Redesigning a minibinder for a VOC domain protein

The starting design is a helical minibinder of 65 residues that lays its first and third helices across the strands and neighbouring loops of its target, a VOC domain-containing protein from a Marinimicrobia bacterium. All structures and binding effects here are computed, not measured, and may be mistaken.

Target sequence: MKAPFRKSNHAAVLARDLTAARDFYETVMELELLDSSDEQLVFKTGDSFFYVVHDPDRTGTVLEFSVNDLDAAKDRLLNKGCRIIKWEGKGKDCYLQDPFGMIFNLWEENTEK

Starting binder: NLWEEEMKKLIPKLRKIIIRLYKEKGIEVPESILKEVEKEMIENPIPHINAFKYYLRQVEEKLKQ

Here is the predicted structure of the unmutated complex.
């Protein structure tokens, strides 16, 4: 890999009940809702975005890192003790869990494309 | 394609958000940028859940330049 992993300003929470999550984030935390669907909520938070992604089996925070080469990063991380949570491919959700319990999405950021 | 119709519905919403992101940086968004994003959404439709993350990240990367 030619560059370090870069932390993204995007973050998500996995939630089983999007109706309850919407009520909490929109009315209790007063976050601004930009979009609502059966699978995801999108909130504007300061200079960034906060997502609530429906997951029937898991809850938790999903951080995000950008890389220049998604497939190379995947192989390297799997060889070093990460495991796949969900892998939908480039431009979609590509979640791993590190050996310490952090769930994160990988995003390929390639300025040459 | 079902995702194609989802993209058409999403275009006006993303257009408003992109204009807002540029305005927050003190910039009037060029119409060419809006048309480029909208063309890609129509020509390469993706699921709704992926579209927000994908296009917002693309726009944020453009704003860094």
């Amino acid at each position: 890999m030619k560059a370090p992993f870069r932390k993204s300003n995007h973050a998500a929470v996995l939630a089983r009940d999007l109706t309850a999550a919407r009520d909490f984030y929109e009315t209790v935390m007063e976050l601004e809702l930009l979009d609502s669907s059966d699978e995801q909520l999108v909130f504007k938070t300061g200079d960034s975005f906060f997502y609530v992604v429906h997951d029937p089996d898991r809850t938790g925070t999903v951080l995000e890192f950008s890389v220049n080469d998604l497939d190379a990063a995947k192989d390297r991380l799997l060889n070093k003790g990460c495991r796949i949570i969900k892998w939908e491919g480039k431009g979609k959700d590509c979640y791993l869990q590190d050996p310490f319990g952090m769930i994160f999405n990988l995003w390929e950021e390639n300025t040459e494309k | 394609n079902l995702w194609e119709e989802e993209m058409k519905k999403l275009i006006p919403k993303l257009r408003k958000i992109i204009i807002r992101l540029y305005k927050e940086k003190g910039i009037e968004v060029p119409e060419s940028i809006l048309k480029e994003v909208e063309k890609e959404m129509i020509e390469n439709p993706i699921p709704h859940i992926n579209a927000f993350k994908y296009y917002l990240r693309q726009v944020e990367e453009k704003l860094k330049q």

On helix 1, binder I17 and L21 rest against target F49. Helix 3 runs from I49, beside target Q40, to E61, beside target E109. Each round mutates the binder, building on the current lead, the best design so far.

1. Q: What do F52->H, Y54->F, L56->V and R57->K do to helix 3? F52 touches target D35 and V42, Y54 target W107, L56 target F49, and R57 pairs with target E64. A: Predicted affinity is lower, and no reliable pose emerges. A polar histidine and a shorter valine may cover the hydrophobic surface less well.

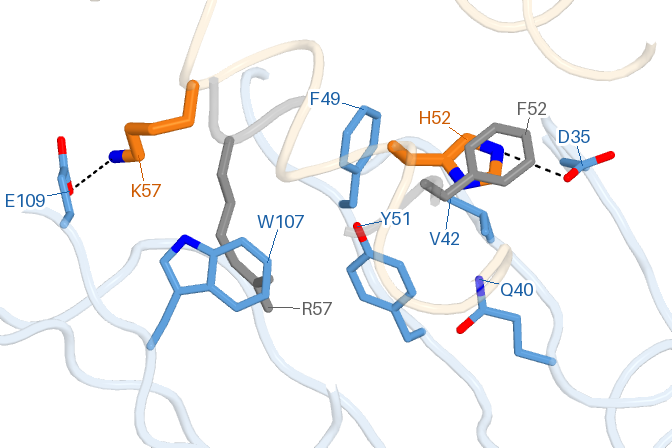
F52->H and R57->K near target V42, F49 and W107, with old side chains gray, new ones orange and target residues blue. Here and below, any dashes link polar atoms that lie close in one sampled model; the discussion ignores those that don't recur across predictions.

2. Q: How about L21->T, F52->M, K53->Q and E61->R? L21 and F52 cover target F49 and V42 respectively, K53 forms a salt bridge with target D93, and E61 sits by target E109. A: This is a far poorer predicted binder, with no dependable placement. Losing hydrophobic bulk and a salt bridge together could explain it.

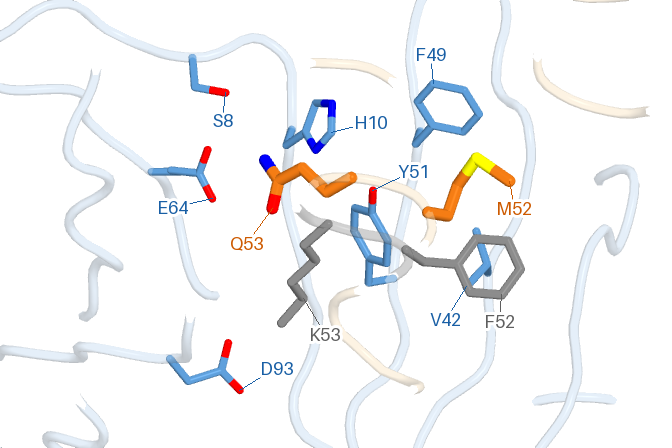
K53->Q and F52->M laid onto the earlier pose, near target V42, Y51 and D93.

3. Q: What follows from L21->E, K53->I, Y54->F and E61->F? The original residues touch target F49, Y51, W107 and E109, respectively. A: Predicted affinity is much lower, and the pose is uncertain. Plausibly, glutamate suits the target's F49 ring badly, while isoleucine cannot pair with nearby acids.

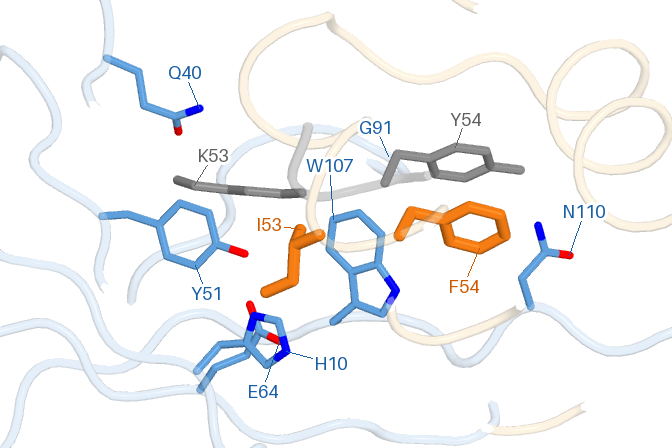
K53->I and Y54->F with target Y51, E64 and W107.

4. Q: What happens with W3->N, R20->E, E24->Q and E60->Q? W3 has no lasting contact, R20 and E24 pair with target E32 and K44, and E60 hydrogen-bonds to target H10. A: Predicted affinity is about the same, so the current lead stays. E20 loses the salt bridge, but Q24 hydrogen-bonds to target K44, and Q60 to target H10 and the D47 backbone. These charges appear replaceable.

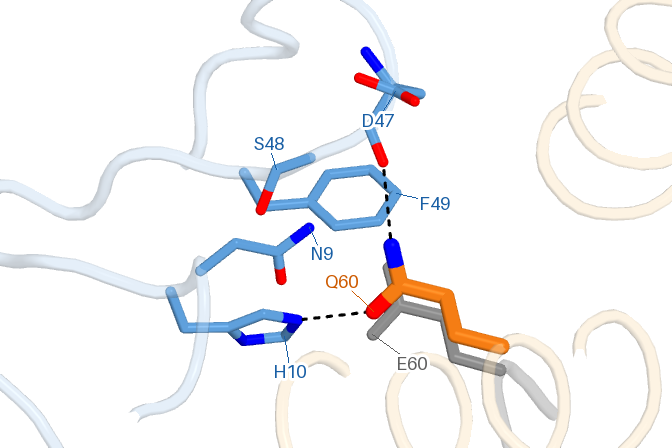
E60->Q beside target H10, D47 and F49.

5. Q: How do L21->R, I49->L, L56->V and Q58->L fare? Both leucines touch target F49, I49 lies against target E39 and Q40, and Q58 has no steady partner. A: The variant is a much poorer predicted binder and cannot be placed reliably. Disturbing both leucines around target F49 is a possible cause.

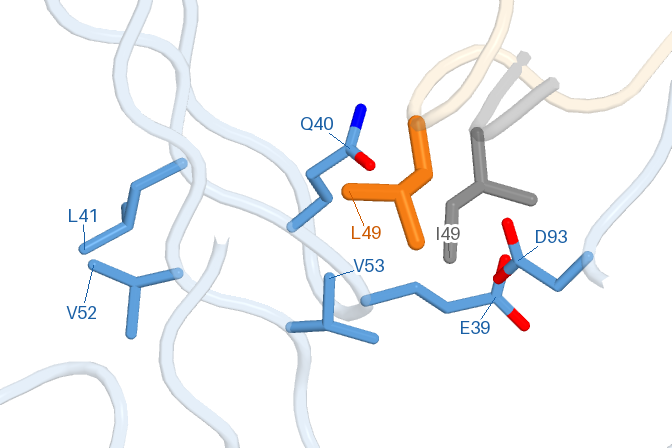
I49->L overlaid on the earlier pose, near target E39 and Q40.

6. Q: And I17->V, L21->A, F52->N and E60->L? I17, L21 and E60 all touch target F49, while F52 rests on target D35 and V42. A: Predicted affinity is far lower. There is no trustworthy pose, but the smaller side chains at 17, 21 and 52 probably leave the hydrophobic patch poorly covered.

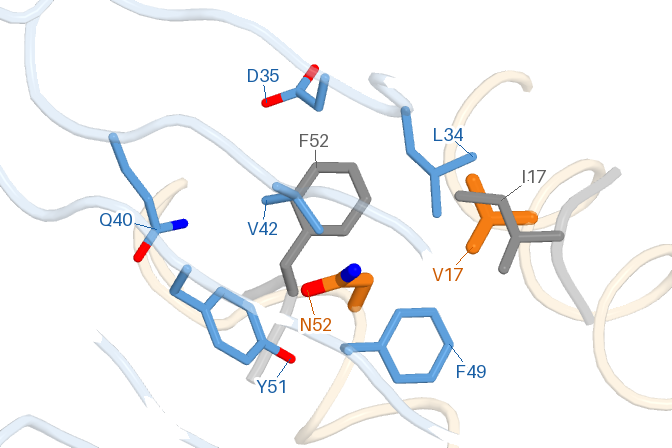
F52->N and I17->V on the earlier pose, with target L34, V42 and F49.

7. Q: What comes of R20->F, K53->E, R57->A and E61->K? R20, K53 and R57 form salt bridges with target E32, D93 and E64, and E61 neighbours target E109. A: A far poorer predicted binder results, its position unresolved. Stripping positive charges and adding a negative one at 53 likely mismatches this acidic surface.

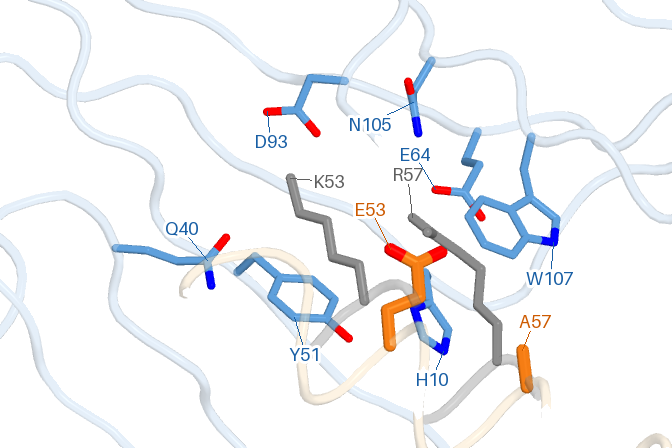
K53->E and R57->A placed on the earlier pose, near target E64 and D93.

8. Q: What about L21->P, K53->Y, R57->M and E61->Y? These replace residues touching target F49, Y51, W107 and E109, in that order. A: Predicted affinity is much lower, with no clear binding geometry. Proline may distort helix 1, and neither tyrosine nor methionine can keep the salt bridges at 53 and 57.

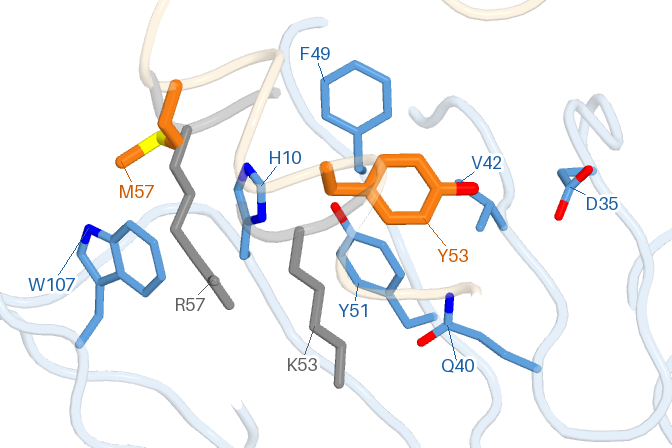
K53->Y and R57->M set on the earlier pose, with target H10, Y51 and W107.

9. Q: How does the design take P47->L, I49->F, L56->V and R57->F? Loop residue P47 grazes target K92, while I49, L56 and R57 meet target Q40, F49 and E64. A: It becomes a poorer predicted binder with an uncertain pose. The lost charge at 57 may contribute, though no mutation is isolated.

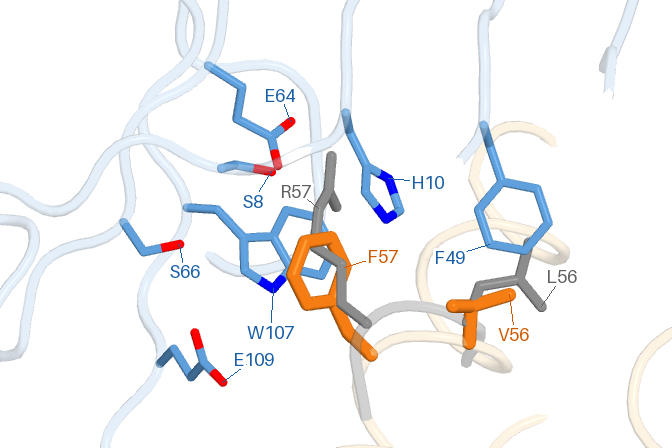
R57->F and L56->V near target F49, E64 and W107.

10. Q: What does R57->K do alone? This helix 3 arginine lies against target H10 and W107 and pairs with target E64. A: Predicted affinity is much higher, and this becomes the current lead. Lysine keeps those contacts and adds a hydrogen bond to target S8, although binder K53 loses its bridge to target D93. The slimmer side chain may fit better in this design, which suggests that round 1 suffers from its other mutations.

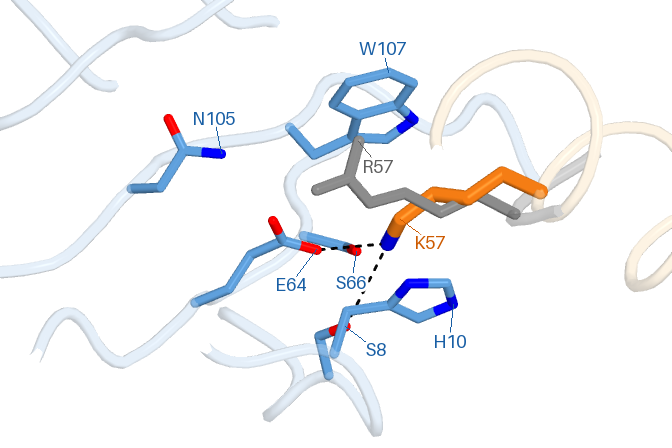
R57->K among target S8, H10, E64 and W107.

11. Q: What is the effect of K16->P, R20->K, H48->L and I49->G? K16 has no stable contact, R20 pairs with target E32, H48 hydrogen-bonds to target D35, and I49 touches target E39 and Q40. A: This is a far poorer predicted binder. K20 and L48 lose their partners, and G49 keeps only a backbone hydrogen bond to target Q40. Proline within helix 1 is a likely culprit, since it interrupts helical hydrogen bonding.

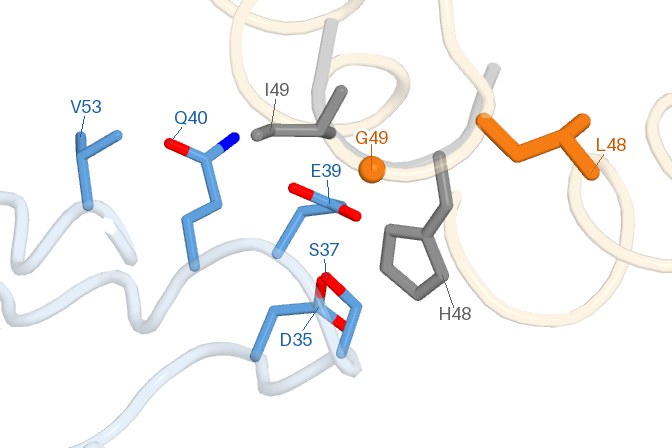
I49->G and H48->L beside target D35, E39 and Q40.

12. Q: Where do L10->K, P45->K, H48->I and Y54->F take the design? L10 on helix 1 brushes target D35, loop residue P45 has no partner, H48 bonds to target D35, and Y54 touches target W107. A: Predicted affinity is higher, and all four carry forward. K10 forms a salt bridge with target D35, as binder K13 loses its own and I48 lets go. F54 meets target G91 and W107, and K45 skims target K92. The new charge pairing or the ring packing could account for the gain.

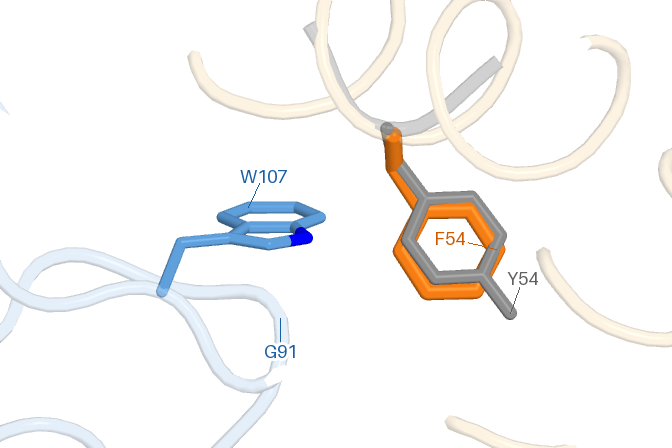
Y54->F with target G91 and W107.

13. Q: What happens with R20->K, K35->E, N50->D and K57->R? R20 and K57 pair with target E32 and E64, K35 on helix 2 lacks a partner, and N50 hydrogen-bonds to target D93. A: Predicted affinity is far lower. R57 keeps its salt bridge and K20 hardly reaches target E32, but D50 puts a negative charge near target E88 and D93. That repulsion is a plausible cause.

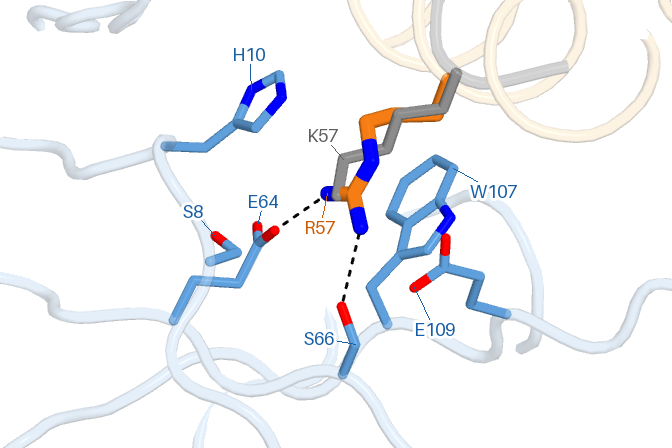
K57->R near target H10, E64, S66 and W107.

14. Q: How about R20->K, I49->G, Q58->G and Q65->R? R20 pairs with target E32, I49 touches target E39 and Q40, Q58 is unengaged, and terminal Q65 meets target K113. A: The result is a better predicted binder and becomes the current lead. The new residues make little or no contact, so their own interactions do not explain it. Elsewhere, binder K10 bonds to the target's S36 backbone and binder L14 meets target D35, hinting that the binder settles differently. R20->K and I49->G are evidently tolerated here.

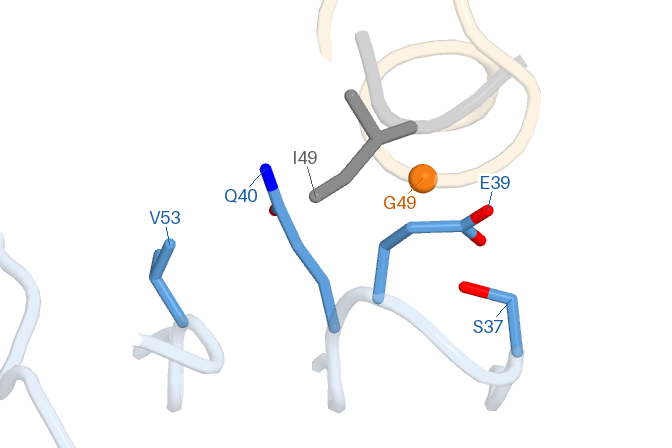
I49->G beside target S37, E39 and Q40.

15. Q: What does G49->K change? This glycine, early in helix 3, only grazes target S37, E39 and Q40. A: Predicted affinity is essentially unchanged, and glycine stays. Lysine forms salt bridges with target E88 and D93 but also approaches target K86, and binder N44 loses its backbone hydrogen bond to target K92. Gains and costs may cancel.

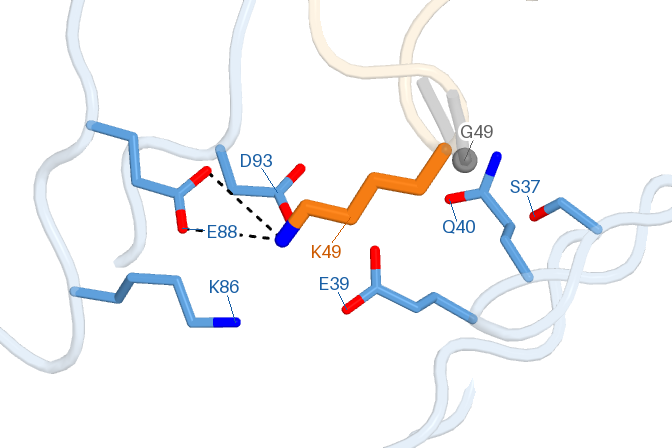
G49->K with target K86, E88 and D93.

16. Q: What does K57->R do by itself? The lysine rests on target H10 and W107 and pairs with target E64. A: Predicted affinity holds about level, so lysine remains. Arginine keeps these contacts and adds bonds to target E109 and S66, while binder L14 leaves target D35. Lysine's advantage in round 10 seems to depend on the surrounding design, and this reversal alone is unlikely to explain round 13.

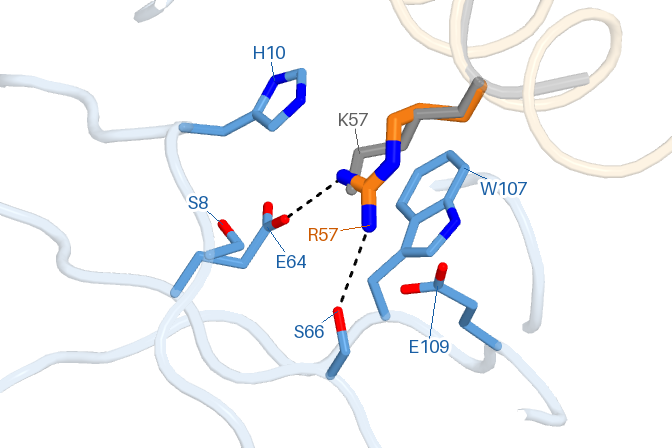
K57->R among target E64, S66, W107 and E109.

17. Q: And K64->Q? This lysine at the end of helix 3 forms a salt bridge with target E109. A: The variant is a comparable predicted binder and is not kept. Glutamine makes no lasting contact, suggesting that the bridge adds little, as is common for charge pairs at an interface's edge.

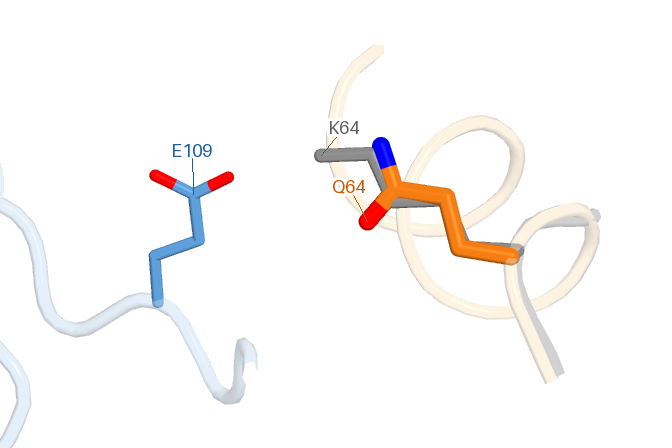
K64->Q near target E109.

18. Q: What follows from L14->M, F52->I, K53->R and K64->Q? L14 touches target D35, F52 covers target L34, D35, V42 and F49, K53 meets target H10, Y51, W107 and E64, and K64 pairs with target E109. A: Predicted affinity is much lower. M14 and Q64 disengage, I52 makes only glancing contact, and R53 keeps target Y51 and E64 but loses H10 and W107. Binder K10 also loses its bridge. Since K64->Q alone is neutral, lost packing at 52 and 53 is the likelier cause.

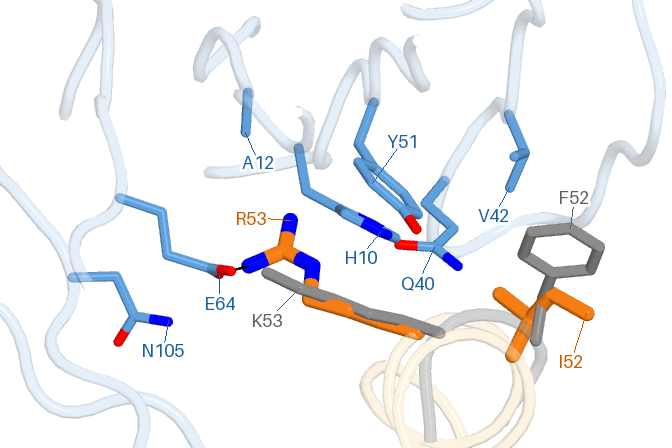
K53->R and F52->I with target H10, V42, Y51 and E64.

The best design overall comes from round 14. It is a far better predicted binder than the start, with a confidently modelled interface, and carries L10->K, R20->K, P45->K, H48->I, I49->G, Y54->F, R57->K, Q58->G and Q65->R.

Final binder: NLWEEEMKKKIPKLRKIIIKLYKEKGIEVPESILKEVEKEMIENKIPIGNAFKFYLKGVEEKLKR

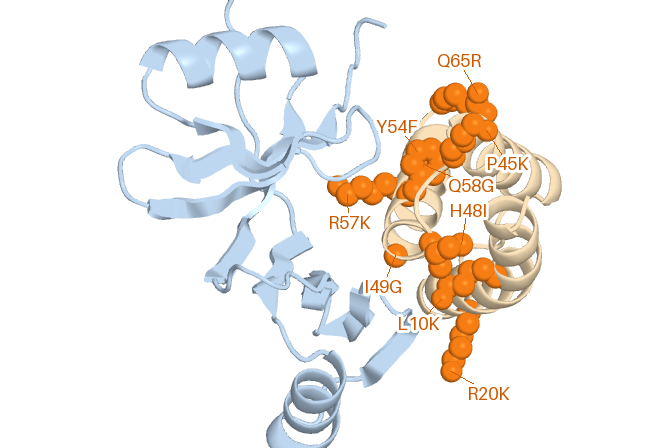
The final complex, with the target pale blue, the binder pale orange and side chains that differ from the start as orange spheres.

The predictions favor a binder that covers the target's hydrophobic L34, V42 and F49 with a phenylalanine at 52 and full-sized aliphatic residues at 17, 21 and 56. They also favor long, positive side chains at 53 and 57, lying along target H10 and W107 and reaching target E64. Lysine serves at both, with arginine comparable at 57 in the final design. Binder F54 against target W107, K10 beside target D35 and a neutral N50 beside target D93 complete the fit. Positions 49 and 64 are more forgiving, and extra salt bridges there bring no clear predicted gain.

The predictions disfavor shrinking or charging the hydrophobic residues, removing the positive charges at 53 and 57, placing acids at 50 or 53, and putting proline in helix 1. These cautions come from combined mutations, so they are firmer as a pattern than for any single position.